# Refining a minibinder against Cas2

The starting design is an 83-residue minibinder that lays two helices against the CRISPR-associated endonuclease Cas2 from *Succinimonas*. All structures and binding outcomes here come from computation, and none has been measured.

Target sequence: MKKFIYVAYDLSLDKIRRRLVKYLENYGHRVQYSVFCLRVTERELAELKRDITEITAPDRDKSVIFIPGESAHITEVVPENLEIIGKLKTYRTESCVI

Starting binder: SSERYESLRRIFLIFAEVAIEEAKGWSEEELEKLVEKLARTWVKIMEIAAKKEGEELSEEEKEEIYEEMKEELRKKVKEIKAQ

This is the structural model for those sequences.
Amino acid sequence: MKKFIYVAYDLSLDKIRRRLVKYLENYGHRVQYSVFCLRVTERELAELKRDITEITAPDRDKSVIFIPGESAHITEVVPENLEIIGKLKTYRTESCVI
Amino acid sequence: SSERYESLRRIFLIFAEVAIEEAKGWSEEELEKLVEKLARTWVKIMEIAAKKEGEELSEEEKEEIYEEMKEELRKKVKEIKAQ
């Protein structure tokens, strides 16, 4: 049974971004320049998480969010089973400026 | 740092905007329910991110994150309805 997963991403390396986009197109379609809607089985979801982790590994500044949905309507997202790739410094350190 | 927080927030807001665009014809009550759900989703994202850094958000912190995001999303609703 296939389920809907939305993937939102921010990558700093163009080559890695292009590889990620090409990979995601095997599972779904772009809904916004940095958001895809995918249709995957649970098995494909596990593979996709591993593959995205590997594809984005060279990008040390990456952020990727996986947001489950119940349908092709993005309004049907559910807050359970969310996943994130990438590290975030603590929320309380927002005074850090680069 | 704040750059990573801003990155997660930015891509979440892009995602949320697409959802609000799909819902722009909804009633005011339905739109508010969507805003609440999206804000809860953002709180969950922040909880996961904090946990990856070895921290746990207090209930007070979660409430602040929730209310701040609700207000931001209400602004998005107004912007989209004005188009």
């Amino acid at each position: 049974m296939k389920k809907f997963i939305y993937v939102a991403y921010d990558l700093s390396l163009d080559k890695i971004r292009r590889r990620l986009v090409k990979y995601l197109e095997n599972y779904g379609h772009r809904v916004q320049y940095s958001v895809f809607c995918l249709r995957v089985t649970e098995r494909e979801l596990a593979e996709l998480k591993r593959d995205i982790t590997e594809i984005t590994a060279p990008d040390r500044d990456k952020s990727v969010i996986f947001i489950p949905g119940e349908s092709a309507h993005i309004t049907e997202v559910v807050p359970e089973n969310l996943e994130i790739i990438g590290k975030l410094k603590t929320y309380r350190t927002e005074s850090c400026v680069i | 740092s704040s750059e990573r927080y801003e990155s997660l927030r930015r891509i979440f807001l892009i995602f949320a905007e697409v959802a609000i665009e799909e819902a722009k014809g909804w009633s005011e009550e339905e739109l508010e329910k969507l805003v609440e759900k999206l804000a809860r989703t953002w709180v969950k994202i922040m909880e996961i991110a904090a946990k990856k850094e070895g921290e746990e958000l207090s209930e007070e912190e979660k409430e602040e994150i929730y209310e701040e995001m609700k207000e931001e999303l209400r602004k998005k609703v107004k912007e989209i309805k004005a188009q």

On the binder's first helix, Ile11 and Phe15 rest on the target's strands, while Ser7 and Arg10 pair with target Asp10. The second helix follows the target from Thr75 to Lys89, making hydrophobic contacts and backbone hydrogen bonds. Every replacement is made in the binder, and each design is built on, and compared with, the best design so far.

## Leu8Thr

Leu8Thr is predicted to bind more weakly. In the first helix, leucine lies against target Ile65, Ile84 and Leu88, whereas the shorter, more polar threonine only grazes the surface. Poorer coverage of this hydrophobic patch probably explains the decline, and binder Ser7 also loses its hydrogen bond to target Ser63.

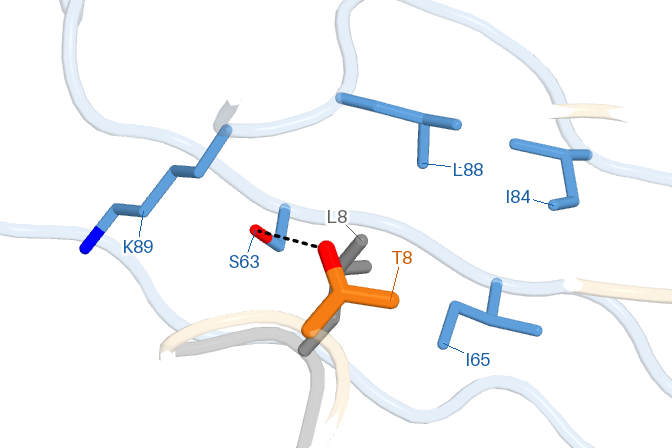
Leu8Thr near target Ile65, Ile84 and Leu88, with the old side chain gray, the new one orange and target residues blue. Each close-up shows one of several predicted models, with close polar atoms joined by dashes; the description keeps to bonds found in a majority of the models.

## Ile14Tyr

With Ile14Tyr, predicted affinity decreases sharply. The first-helix isoleucine sits against target Gln32, but the tyrosine variant cannot be placed reliably. The ring may be too bulky, though no dependable contacts exist to confirm this.

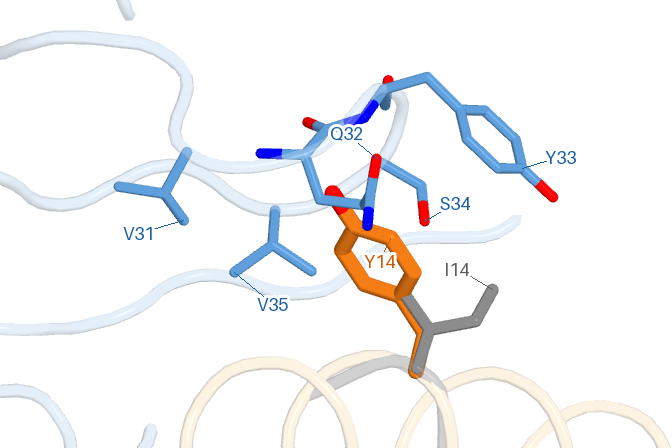
Ile14Tyr laid onto the earlier design's pose, near target Val31, Gln32 and Tyr33.

## Ile48Val/Lys52Gln

Ile48Val/Lys52Gln comes out ahead in the prediction and becomes the best design so far. In the second helix, valine keeps the contact with target Ile84 but gives up target Leu82. Glutamine preserves lysine's hydrogen bond to the backbone of target Ile84, without the packing or positive charge. Binder Thr41 also gains target Pro79. The contacts offer no clear explanation, and neither replacement can be credited alone.

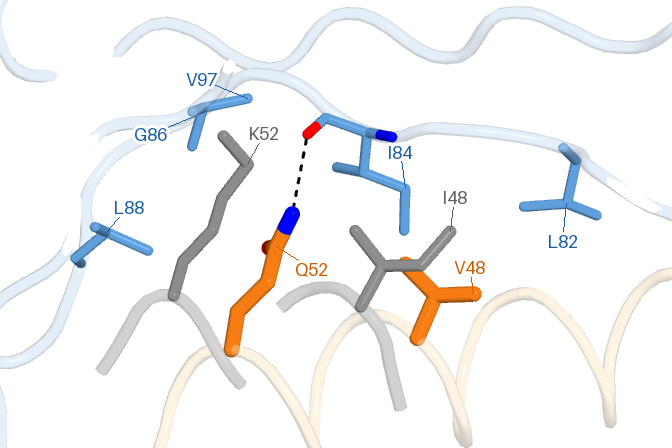
Ile48Val/Lys52Gln beside target Leu82 and Ile84.

## Ser7Arg

Ser7Arg is expected to reduce affinity. Serine hydrogen-bonds to target Asp10 and Ser63. Arginine lies across both and bonds to the backbone of target Asp61, but forms no salt bridge. Two short-range hydrogen bonds seem more valuable here than a longer reach.

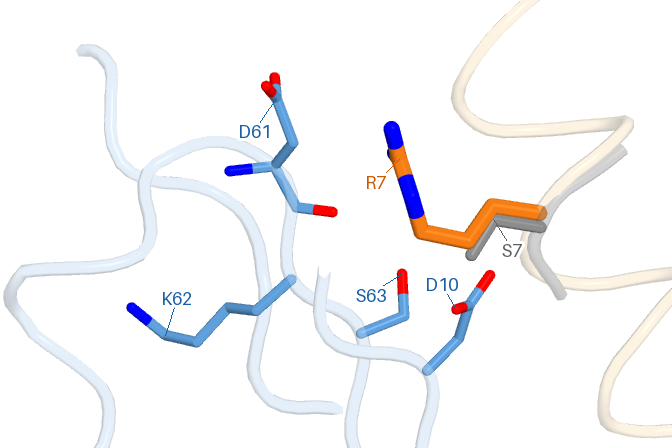
Ser7Arg among target Asp10, Asp61, Lys62 and Ser63.

## Ala19Ile

Ala19Ile falls far behind in the prediction. The first-helix alanine nestles against target Ile74 and Thr75, while the isoleucine variant has no trustworthy bound arrangement. A branched side chain plausibly crowds this close approach.

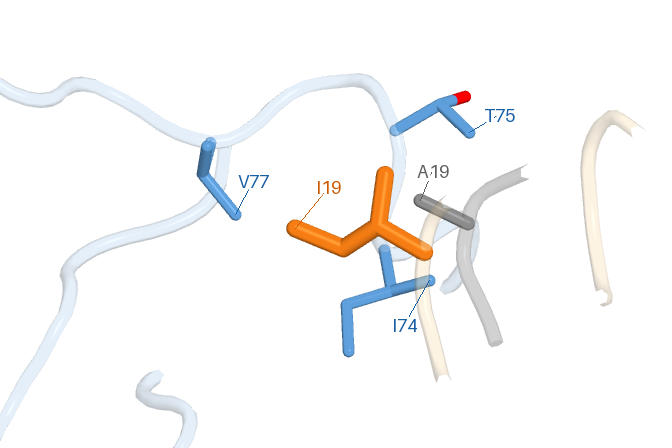
Ala19Ile near target Ile74, Thr75 and Val77.

## Val48Met

Val48Met is predicted to be harmful. Valine touches target Ile84, and methionine extends to target Leu82 and Glu83 as well. However, binder Gln52 loses its backbone hydrogen bond to the target, which may outweigh the added packing.

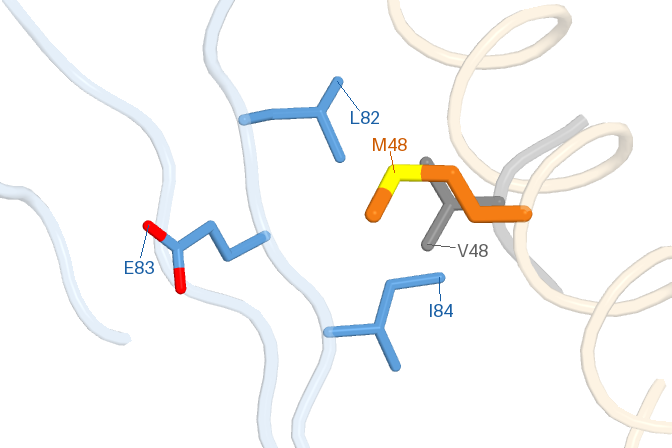
Val48Met beside target Leu82, Glu83 and Ile84.

## Leu34Asn/Thr41Met

Predicted affinity decreases with Leu34Asn/Thr41Met. Both positions lie in the second helix. Asparagine scarcely reaches target Thr75, which leucine covered, while methionine keeps threonine's contact with target Pro79 and adds target Ile67. Binder Ala19 also loses its contacts. This design alone cannot separate the two effects.

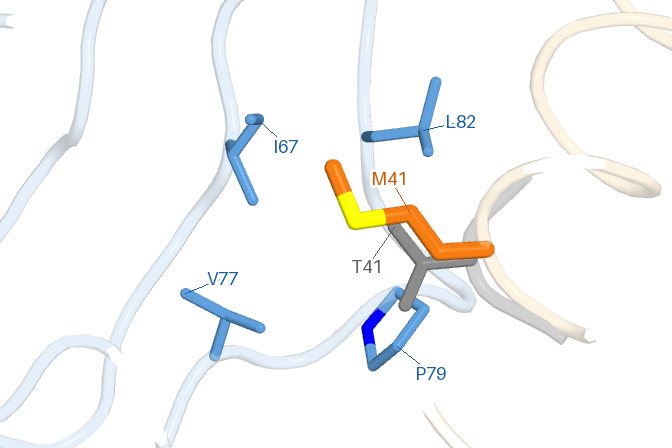
Thr41Met near target Ile67, Val77, Pro79 and Leu82.

## Ala49Val

Ala49Val is predicted to bind more weakly. Both side chains merely brush target Ile84 from the second helix, so the contacts do not explain the result. Valine's lower helix propensity is one possibility.

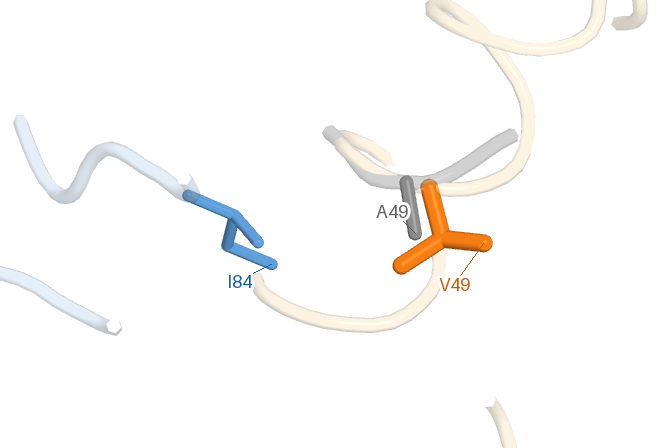
Ala49Val near target Ile84.

## Thr41Ile

Thr41Ile is expected to enhance affinity and is carried forward. Threonine meets only target Pro79, whereas isoleucine also engages target Val77 and Val78. Exchanging a hydroxyl for an ethyl group likely suits this nonpolar loop. Binder Lys37 also gains a hydrogen bond to the backbone of target Val77.

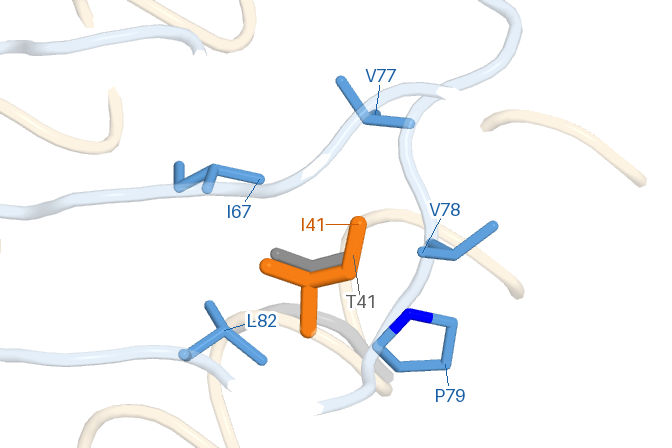
Thr41Ile against target Val77, Val78 and Pro79.

## Glu3Arg

Glu3Arg leaves predicted affinity essentially unchanged and is not kept. Near the start of the first helix, glutamate has no lasting target contact, while arginine forms a salt bridge with target Asp61. Such peripheral charge pairs often add little because water competes for both partners.

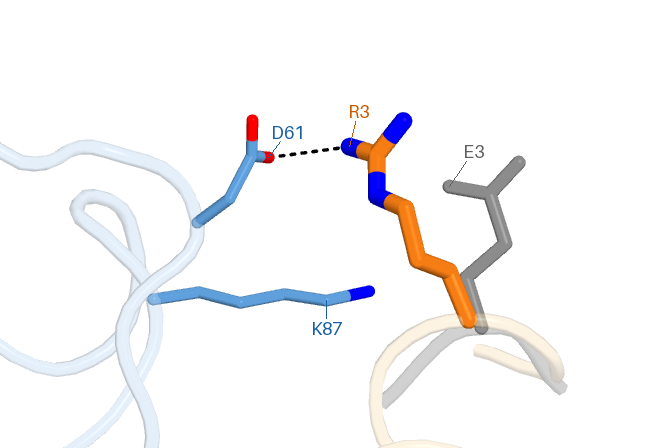
Glu3Arg near target Asp61 and Lys87.

## Ala19Lys

Ala19Lys comes out behind in the prediction. Lysine trades alanine's contact with target Ile74 for hydrogen bonds to target Tyr6 and the backbone of target Ala72. The binder shifts, pulling its Phe15 and Val18 off target Ile74. As with isoleucine, position 19 appears to lack room for a larger residue.

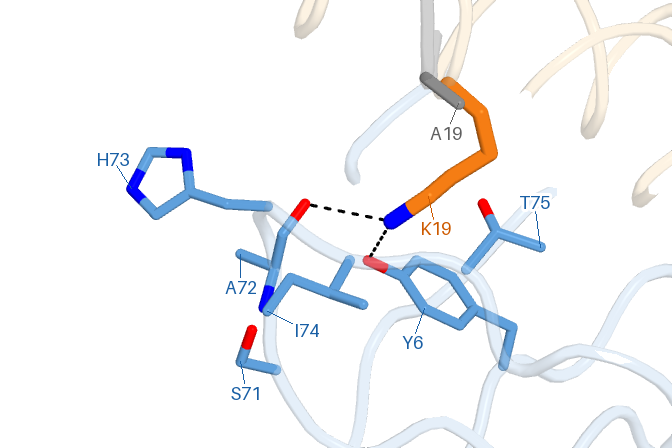
Ala19Lys near target Tyr6, Ala72 and Ile74.

## Ala23Leu/Lys37Asn

Ala23Leu/Lys37Asn is predicted to bind much more weakly. Alanine skims target Thr75, and leucine makes no consistent contact. In the second helix, lysine bonds to the backbone of target Thr75 and Val77; asparagine bonds instead to that of target Ile74 and Val77, and touches target Thr75 and Glu76. Binder Phe15, Val18 and Ala19 all lose hydrophobic contacts with this loop. That may be the cost, but either replacement could be responsible.

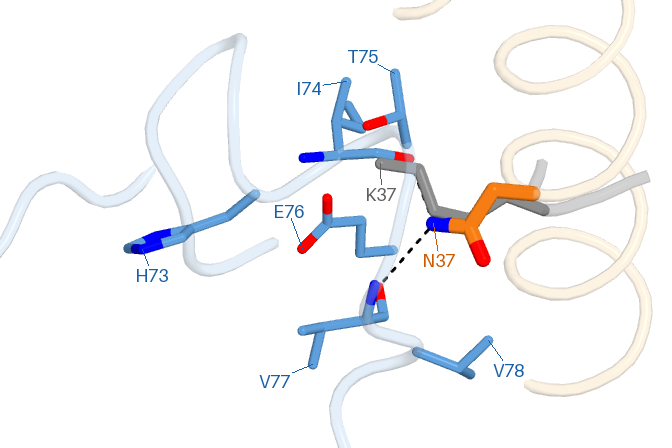
Lys37Asn beside target Ile74, Thr75, Glu76 and Val77.

## Gln52Met

Gln52Met is predicted to be harmless but no improvement, so glutamine stays. Methionine exchanges the backbone hydrogen bond at target Ile84 for packing against that residue and target Leu88. The two interactions appear to be of similar worth.

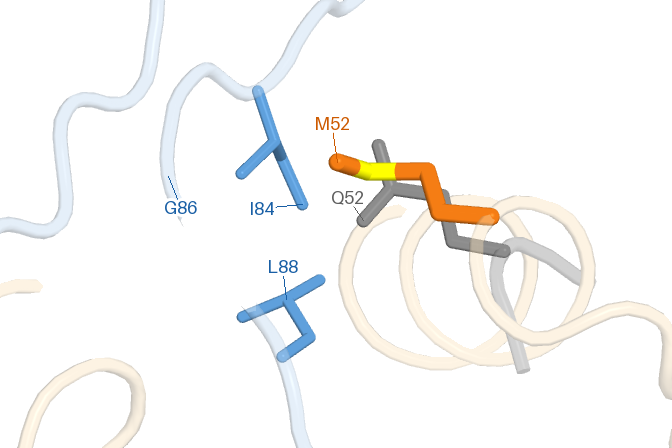
Gln52Met near target Ile84, Gly86 and Leu88.

## Phe12Tyr

Predicted affinity increases with Phe12Tyr, giving a new best design so far. The first-helix phenylalanine has no persistent target contact, but tyrosine settles against target Ile67. No hydrogen bond to the target appears, so the benefit may come from packing. Binder Ile41 and Gln52 also gain contact with target Leu82 and Ile84, respectively, although binder Ile45 loses the latter.

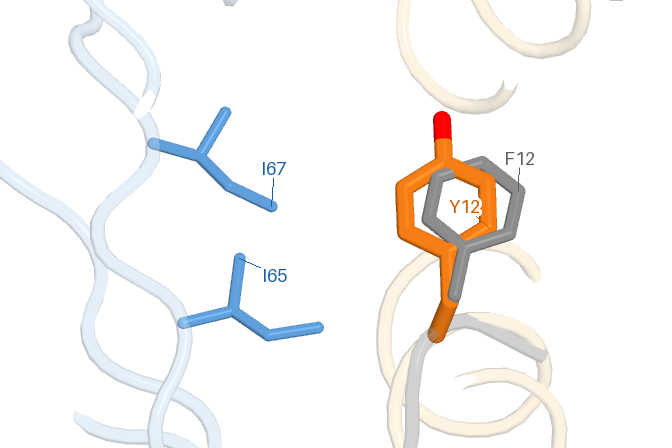
Phe12Tyr beside target Ile65 and Ile67.

## Leu34Asn

On its own, Leu34Asn is expected to reduce affinity greatly. Leucine rests on target Thr75, asparagine does not, and binder Tyr12, Ile41 and Gln52 each lose a contact. Leucine may therefore help brace the wider interface. This suggests that Leu34Asn also hurt the earlier pairing with Thr41Met, though the background differs.

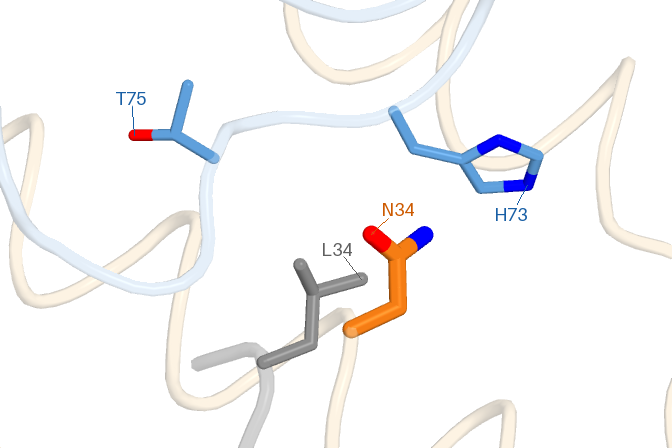
Leu34Asn near target His73 and Thr75.

## Ser7Arg/Ile45Val

Ser7Arg/Ile45Val is predicted to be harmful. Arginine again forfeits serine's hydrogen bonds, now touching only target Asp61. In the second helix, valine retains isoleucine's contacts with target Ile65 and Leu82 and adds target Ile84, but binder Ile41 and Lys44 lose target Leu82. Arginine's earlier result makes it a suspect, while valine's own effect remains unknown.

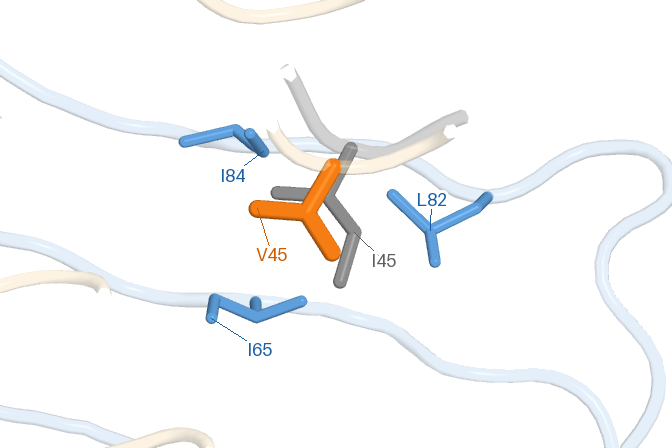
Ile45Val among target Ile65, Leu82 and Ile84.

## The resulting design

The best design overall carries Phe12Tyr/Thr41Ile/Ile48Val/Lys52Gln. It is predicted to bind much more tightly than the starting design, with a confidently modelled interface.

Final binder: SSERYESLRRIYLIFAEVAIEEAKGWSEEELEKLVEKLARIWVKIMEVAAKQEGEELSEEEKEEIYEEMKEELRKKVKEIKAQ

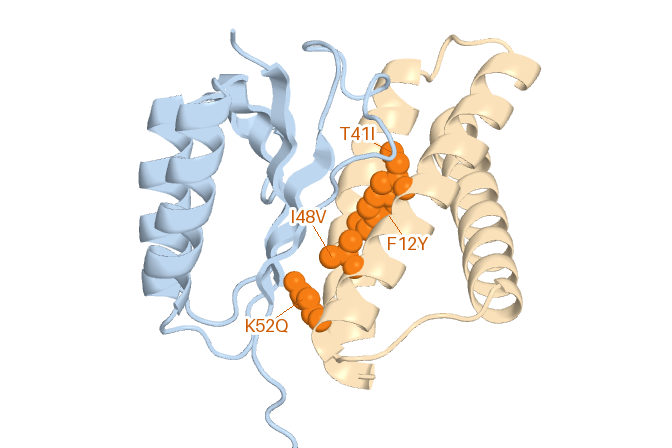
The final complex, with the target pale blue, the binder pale orange and side chains that differ from the start as orange spheres.

## What this target wants from a binder

The predictions favor close hydrophobic packing supported by specific hydrogen bonds. On the binder's first helix, Leu8, Ile11, Tyr12 and Phe15 cover the target strand bearing Ile65 and Ile67, and Ile14 meets target Gln32. Binder Ser7 and Arg10 supply polar partners for target Asp10, while a small Ala19 fits beside target Ile74.

On the second helix, the predictions favor nonpolar Leu34 against target Thr75 and Ile41 against target Val77 through Leu82. Binder Lys37 bonds to that loop's backbone, and binder Ile45 and Val48 continue the packing toward target Ile84. Position 52 accepts glutamine or methionine.

The predictions argue against tyrosine at binder position 14, larger residues at 7, 19 and 49, methionine at 48, and small polar residues at 8 and 34. Added contacts are no guarantee of higher predicted affinity, especially when existing ones are lost.